Side-chain replacements in a minibinder against streptococcal phosphoglycerate mutase

A loop lysine, met by both acidic and aromatic binder side chains, marked the site on the target, the glycolytic enzyme phosphoglycerate mutase from Streptococcus. Every structure and binding outcome here was computed, not measured.

Target sequence: MSRKLYIMRHGETLFNQQKRVQGWSDSPLTEVGIQQAEDAGRFFKERHIFFDKAYSSTQERATDTLKLVTDAPYEQLKGLKEMNFGIFEAREENLLPKFRPGANSFEDLLVPYGGEDINQVGQRVYQTIQEVLDKTKDDSMLMVSHGAALWGLILHLKITLPADFRFSNCAVCQFGISRQDLSLEALINPLTREEILL

Starting binder, 81 residues: GLEEILEEIEEDYEKVVEEAGGEFDKLEELAYDFFVGFYEKYKDTEYKKEVVEAMFEYRIEMVEEYDKDDEDYELYSEMTS

Computed backbone of the complex, before any changes:
């Protein structure tokens, strides 16, 4: 049996609805966000995907999502936190610097404002995953994290995604694990049931 | 002192706005170097907090005064949460 790691973005939150920056700041899941997480849980059950262990970011929106997705034992990991947006936290999204031409992330644009560089985010998410893999031989694991954190991981792994792909709420990256090497096998939207095999 | 630093920031901001000539895309490009420059200069000093706060206030002014057509820019919601 091959080992699998599923990493998903949390469900919709109040700050998502309000278009407010939500890195290290946090807000509750909306009723829609709760339904999204429950739907994701049903998706996994219907596909006979069960988790030996689950992990979330220490941010409550990720833990609340995890608890709605699975009954597996879980723990929180600081290394799965979202990108820090510095002084922009909880402020209107339209105040954020615009992406550089051709970019799909904020890159280092938030650093002068006390935030993180996307590559540093990817490195800490990757390192966190490696630390988990050092401690366990579990065959099936879920992690709940965040949008920029997932992008950071993808960049760190040097993976190219489809040009128009977006990490919607509860979107899932399915990774195969060989020793400790991650291979992205699928991008899954458990709400629409769409899957992109890679 | 802090007063002199804040005056320097204001003067340099005004030059950046003038150089951009009313074009927000140009202003955005020029402003990044301006903000990074002051951050790097003061990040390890007692003035770091006040400098970052001043730069944030200029960021607000920049968006409010010069980004007149922000419906052409859509933030990808997953990148901010």
């Amino acid at each position: 049996m091959s080992r699998k790691l599923y990493i998903m973005r949390h469900g919709e939150t109040l700050f998502n609805q309000q278009k407010r920056v939500q890195g290290w700041s946090d807000s509750p899941l909306t009723e829609v966000g709760i339904q999204q997480a429950e739907d994701a849980g049903r998706f996994f059950k219907e596909r006979h995907i069960f988790f030996d262990k689950a992990y979330s970011s220490t941010q409550e929106r990720a833990t609340d999502t995890l608890k709605l997705v699975t009954d597996a034992p879980y723990e929180q990991l600081k290394g799965l936190k979202e990108m820090n947006f510095g002084i922009f936290e909880a402020r209107e999204e339209n105040l954020l610097p615009k992406f550089r031409p051709g970019a799909n992330s904020f890159e280092d644009l938030l650093v002068p404002y006390g935030g993180e560089d996307i590559n540093q985010v990817g490195q800490r998410v990757y390192q966190t995953i490696q630390e988990v893999l050092d401690k366990t031989k579990d065959d099936s694991m879920l992690m709940v994290s965040h949008g920029a954190a997932l992008w950071g991981l993808i960049l760190h792994l040097k993976i190219t995604l489809p040009a128009d792909f977006r990490f919607s709420n509860c979107a899932v990256c399915q990774f195969g694990i060989s020793r400790q090497d991650l291979s992205l096998e699928a991008l899954i939207n458990p709400l629409t049931r769409e899957e992109i095999l890679l | 002192g802090l007063e002199e630093i804040l005056e320097e920031i204001e003067e340099d901001y005004e030059k950046v706005v003038e150089e951009a000539g009313g074009e927000f895309d140009k202003l955005e490009e020029l402003a990044y170097d301006f903000f990074v420059g002051f951050y790097e200069k003061y990040k390890d000093t007692e003035y770091k907090k006040e400098v970052v706060e001043a730069m944030f206030e200029y960021r607000i002014e920049m968006v409010e005064e010069y980004d007149k057509d922000d419906e052409d820019y859509e933030l990808y919601s997953e990148m901010t949460s």

That lysine was target Lys98. The binder's second and third helices lay across the target's surface, while its fourth helix and tail reached toward target Arg9 and Arg166. Each trial made replacements in the running best, initially the starting binder.

Trial 1. With Glu28Pro and Met55Gln, the predicted interface was better than that of the running best. In helix 2, Pro28 gave up glutamate's hydrogen bond and packing with target Lys98. In helix 3, Gln55 hydrogen-bonded to the backbone of target Pro112, a residue methionine had only grazed. Their effects could not be separated, and both were kept.

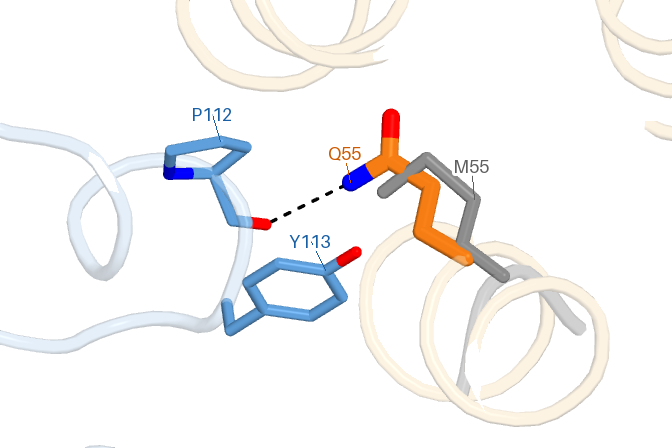
Met55Gln beside target Pro112 and Tyr113, with the old side chain gray, the new one orange and target residues blue. Throughout, dashed lines are the polar contacts of just the one model drawn; some don't hold up in repeat predictions, and the text doesn't count them.

Trial 2. Pro28Asp made a stronger predicted binder and was kept. Proline had no lasting contact, and aspartate only brushed target Pro97 and Lys98. Removing proline from a helix, or placing negative charge near the lysine, may have helped.

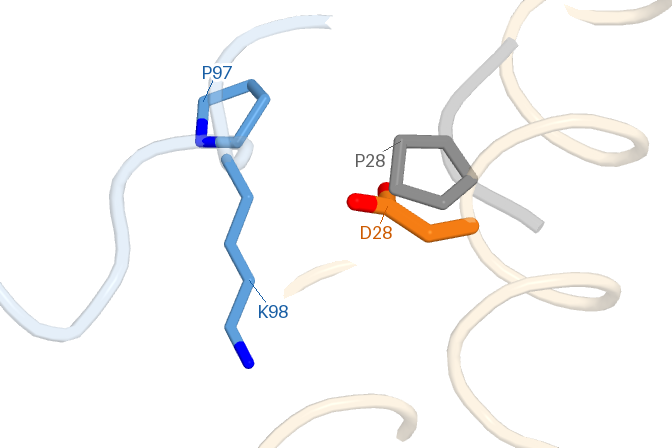
Pro28Asp beside target Pro97 and Lys98.

Trial 3. With Tyr32Ile, Tyr73Gln and Thr80Lys included, the binder was expected to underperform the running best by far. Removing the tyrosines cost hydrogen bonds to target Asp108 and the Phe99 backbone, respectively. Lys80 traded threonine's hydrogen bond with target Glu93 for a salt bridge, which did not rescue the set.

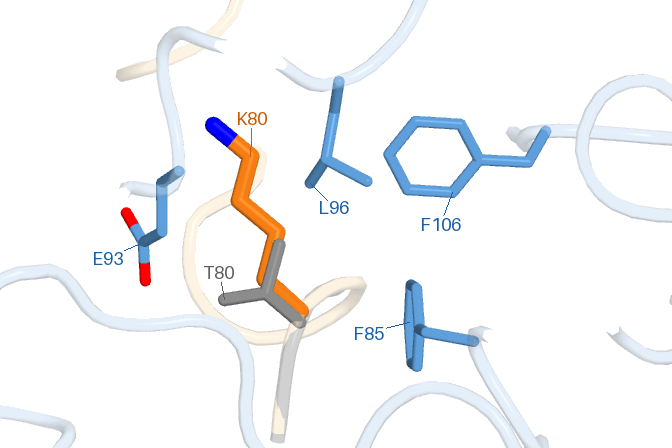
Thr80Lys among target Phe85, Glu93, Leu96 and Phe106.

Trial 4. Asp28Ile with Met79Phe was predicted to be highly unfavorable for binding. Ile28 lost aspartate's light contacts. In helix 4, Phe79 still met target Phe99 and Trp151 but exchanged Ser105 for Asn104. A rigid ring may have fitted there less well than flexible methionine, though neither replacement was isolated.

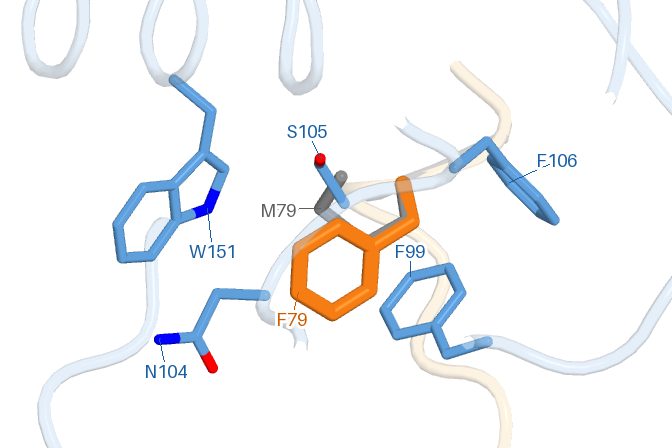
Met79Phe among target Phe99, Asn104, Ser105 and Trp151.

Trial 5. Asp67Met destabilized the modelled complex. This binder loop position lost its salt bridge to target Lys98 and merely grazed Asn94. Binder Tyr73 and Ser77 also lost hydrogen bonds, suggesting that methionine disturbed the loop and the following helix.

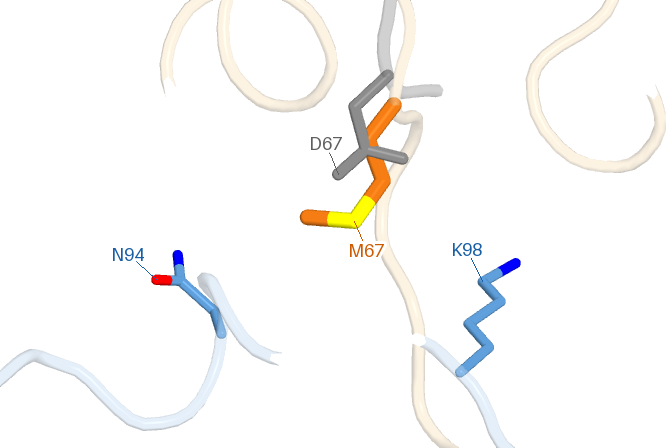
Asp67Met beside target Asn94 and Lys98.

Trial 6. When Phe35Leu and Tyr76Glu were applied, binding was predicted to weaken. Leu35 sat more firmly against target Pro112 and Tyr113 than phenylalanine had, and Glu76 retained contact with target Arg166. The visible losses lay elsewhere, including the hydrogen bond from binder Gln55, and could not be assigned to either replacement.

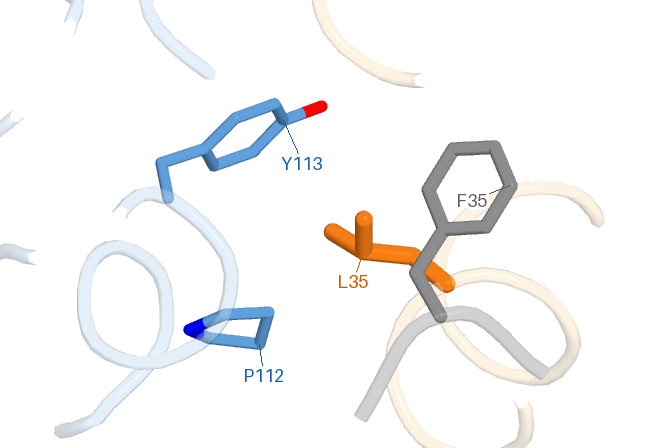
Phe35Leu against target Pro112 and Tyr113.

Trial 7. The predicted interface for Phe35Trp with Thr80Asn was far worse than that of the running best. Trp35 only skimmed target Pro112 and Tyr113, like phenylalanine. Asn80 kept threonine's hydrogen bonds but shifted its packing from target Phe106 to Phe85 and Leu96. Extra bulk at either position may have been costly.

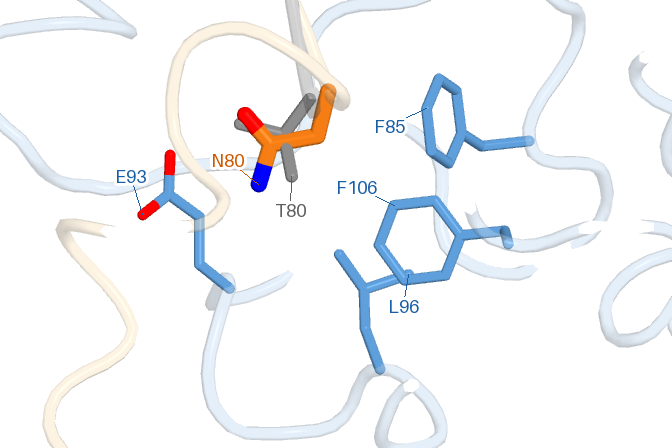
Thr80Asn among target Phe85, Glu93, Leu96 and Phe106.

Trial 8. Glu50Asp, Gln55Phe and Glu78Gln together made a stronger predicted binder, and all were kept. Neither Asp50 nor Phe55 held a lasting contact, so the hydrogen bond to target Pro112 disappeared. Gln78 stayed against target Arg166 and Phe167 but lost glutamate's contacts with Arg9 and Ala148. A new salt bridge from binder Asp25 to target Lys98 suggested an indirect benefit.

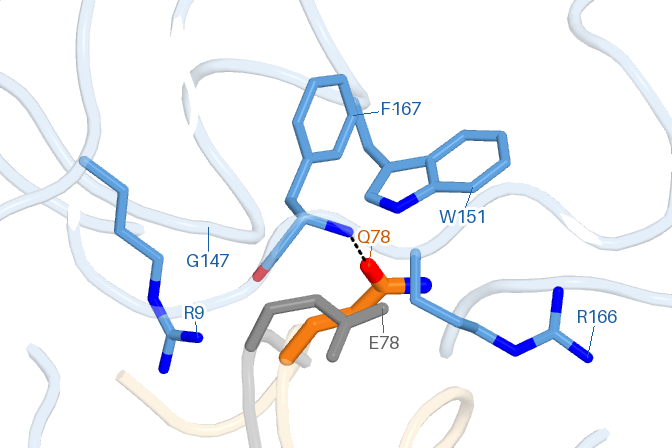
Glu78Gln near target Arg9, Arg166 and Phe167.

Trial 9. Carrying Tyr32Gln, Tyr73Lys and Ser81Tyr, the binder was expected to underperform the running best. Gln32 lost its hold on target Leu109, and Lys73 lost target Lys19 and Glu93. Terminal Ser81 had hydrogen-bonded to target Arg9, His10 and Asn16, whereas tyrosine, perhaps too large for that polar niche, only brushed Gly147.

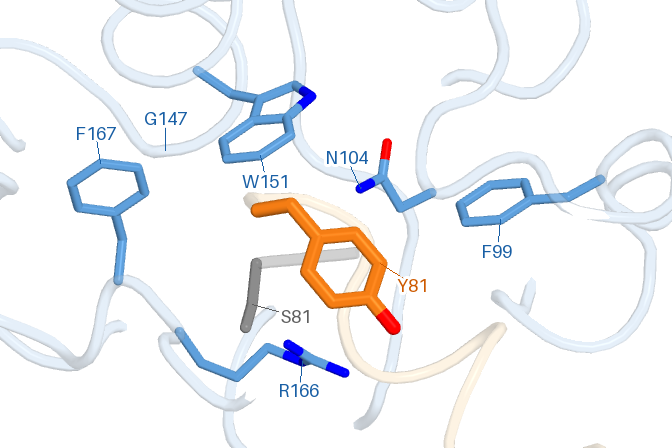
Ser81Tyr near target Gly147, Trp151 and Arg166, with the old binder laid onto the new pose.

Trial 10. Gln78Asp with Thr80Ser was predicted to be roughly neutral for binding and was not kept. Asp78 exchanged a hydrogen bond to target Phe167 for salt bridges with Arg9 and Arg166, while Ser80 preserved threonine's hydrogen bonds. The new charge pairs may simply have offset lost contacts.

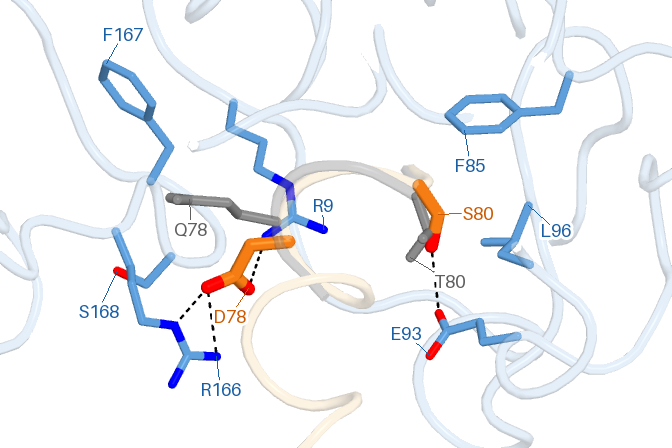
Gln78Asp and Thr80Ser near target Arg9, Phe85, Glu93 and Arg166.

Trial 11. Glu71Lys with Tyr76Lys destabilized the modelled complex. Loop position 71 lost its faint contact with target Lys98. Lys76 still lay against target Phe99 and Phe106, but hydrogen-bonded to the backbone of Leu96 instead of Glu93. Added positive charge probably suited the surroundings of target Lys98 poorly.

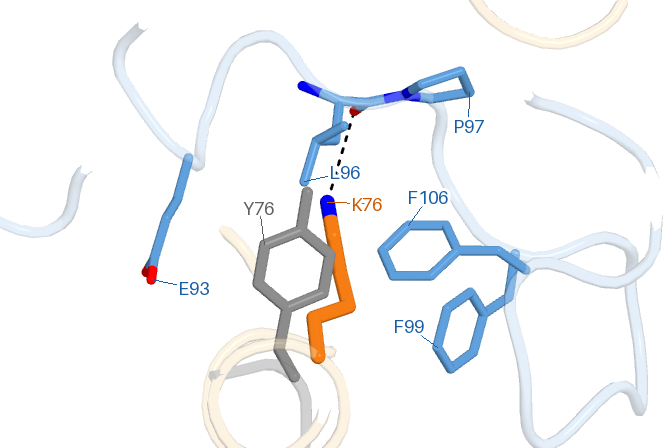
Tyr76Lys among target Glu93, Leu96, Phe99 and Phe106.

Trial 12. When Met79Leu and Thr80Ala were applied, predicted binding persisted about unchanged, and the running best stood. Leucine, similarly hydrophobic, retained methionine's contacts with target Phe99, Phe106 and Trp151. Ala80 lost the hydroxyl's bond to target Glu93 but kept the backbone bond to target Gln22.

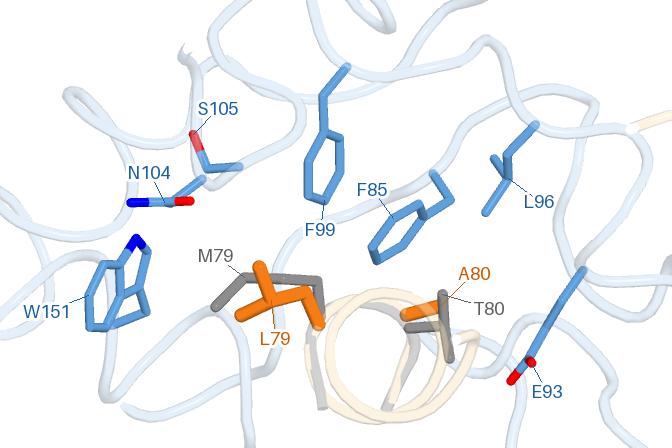
Met79Leu and Thr80Ala near target Phe85, Glu93, Phe99 and Trp151.

Trial 13. The predicted interface for Asp67Met, now made in the trial 8 design, was far worse than that of the running best. Here aspartate had no lasting target contact, while methionine rested against target Asn94. A lost salt bridge from this position could not explain both trials, making an effect on the binder's loop shape more plausible.

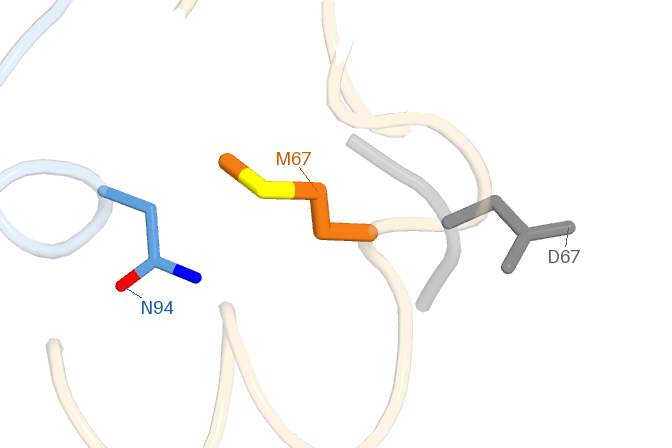
Asp67Met beside target Asn94.

Trial 14. Phe34Leu with Thr80Ala made a stronger predicted binder, and both were kept. Position 34, in helix 2, had no lasting target contact before or after. Ala80 again lost the hydrogen bond to target Glu93, while binder Ser77 gained one. That exchange had also occurred in trial 12, so the contacts left the gain unexplained.

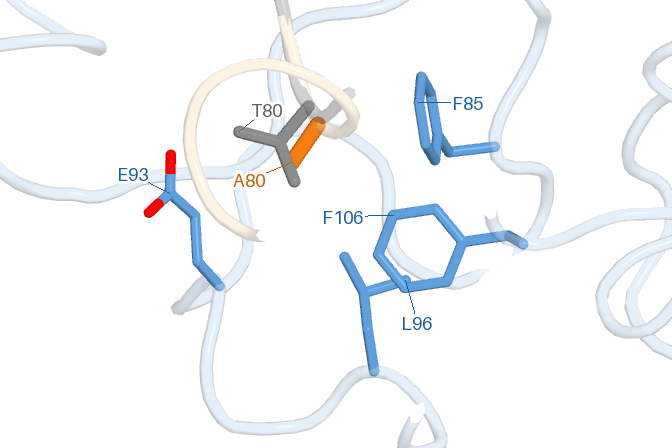
Thr80Ala among target Phe85, Glu93, Leu96 and Phe106.

Trial 15. With Tyr32His, Glu71Gln and Tyr76Arg included, the binder was expected to trail the running best. His32 lost the hydrogen bond to target Leu109 and contact with Tyr113. Gln71 gave up a salt bridge to target Lys98, while Arg76 lost tyrosine's hydrogen bonds and brought a probably repulsive charge near that lysine.

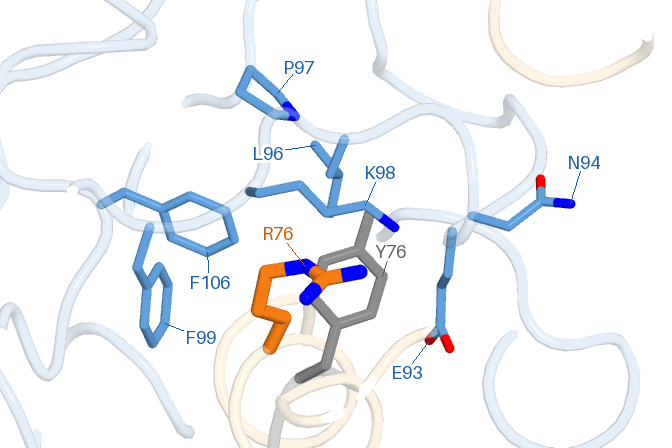
Tyr76Arg near target Lys98, Phe99 and Phe106.

Trial 16. Phe24Tyr, Gly37Glu and Met79Leu together were predicted to be about neutral for binding and were not kept. Tyr24 preserved an aromatic ring against target Lys98, and position 37 remained outside the interface. Leu79 again maintained methionine's packing among the target's aromatic rings.

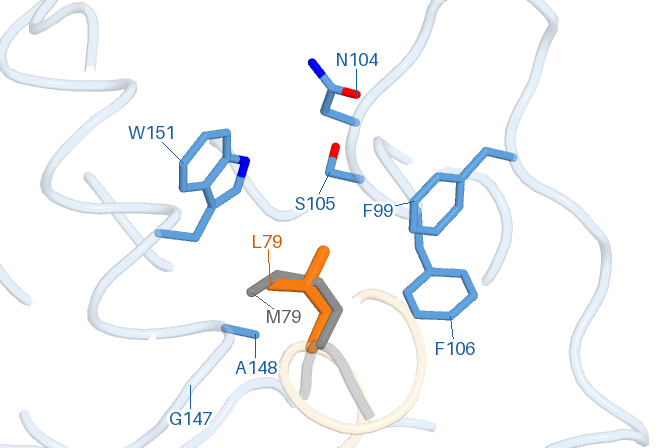
Met79Leu among target Phe99, Phe106, Ala148 and Trp151.

Trial 17. Asp28Glu, Glu71Ala and Met79Glu destabilized the modelled complex. Glu28 held target Lys98 as aspartate had, but Ala71 lost the salt bridge to it. Glu79 retained only target Trp151, losing Phe99, Ser105 and Phe106. A carboxylate probably suited that hydrophobic pocket poorly, although its effect was not isolated.

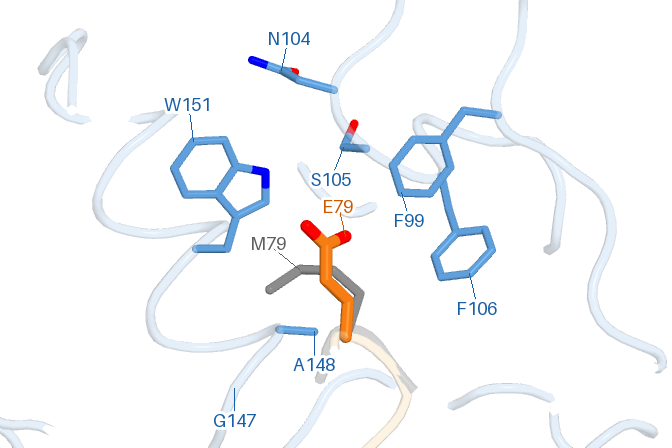
Met79Glu among target Phe99, Ser105, Phe106 and Trp151.

The best design overall came from trial 14 and was predicted to bind far better than the start, with a confidently modelled interface. Its net replacements were Glu28Asp, Phe34Leu, Glu50Asp, Met55Phe, Glu78Gln and Thr80Ala.

Final binder: GLEEILEEIEEDYEKVVEEAGGEFDKLDELAYDLFVGFYEKYKDTEYKKDVVEAFFEYRIEMVEEYDKDDEDYELYSQMAS

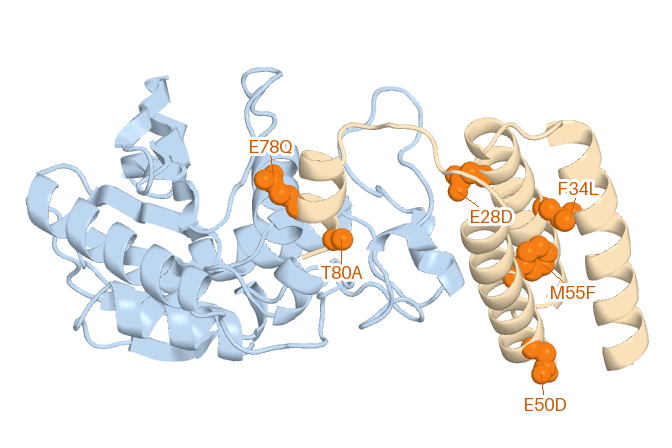
The final complex, with the target pale blue, the binder pale orange and side chains differing from the start as orange spheres.

The predictions favored acidic binder residues around target Lys98, namely Asp25, Asp28 and Glu71, and retention of Asp67 in the loop. Binder Tyr32, Phe35 and Tyr39 supplied aromatic packing against target Leu109, Pro112 and Tyr113. Binder Phe56, Arg59, Ile60 and Val63 covered the patch around target Phe88 and Leu95, though they were never varied.

Toward the binder's C terminus, the predictions favored tyrosines at 73 and 76 that both packed and hydrogen-bonded, a polar residue at 78, methionine or leucine at 79, a small residue at 80 and serine at 81. They disfavored methionine at 67 and, relative to aspartate, proline at 28. Less certainly, because the replacements came in groups, they argued against removing the interface tyrosines, adding positive charge at 71 or 76, placing phenylalanine or glutamate at 79, and enlarging residue 80 or 81.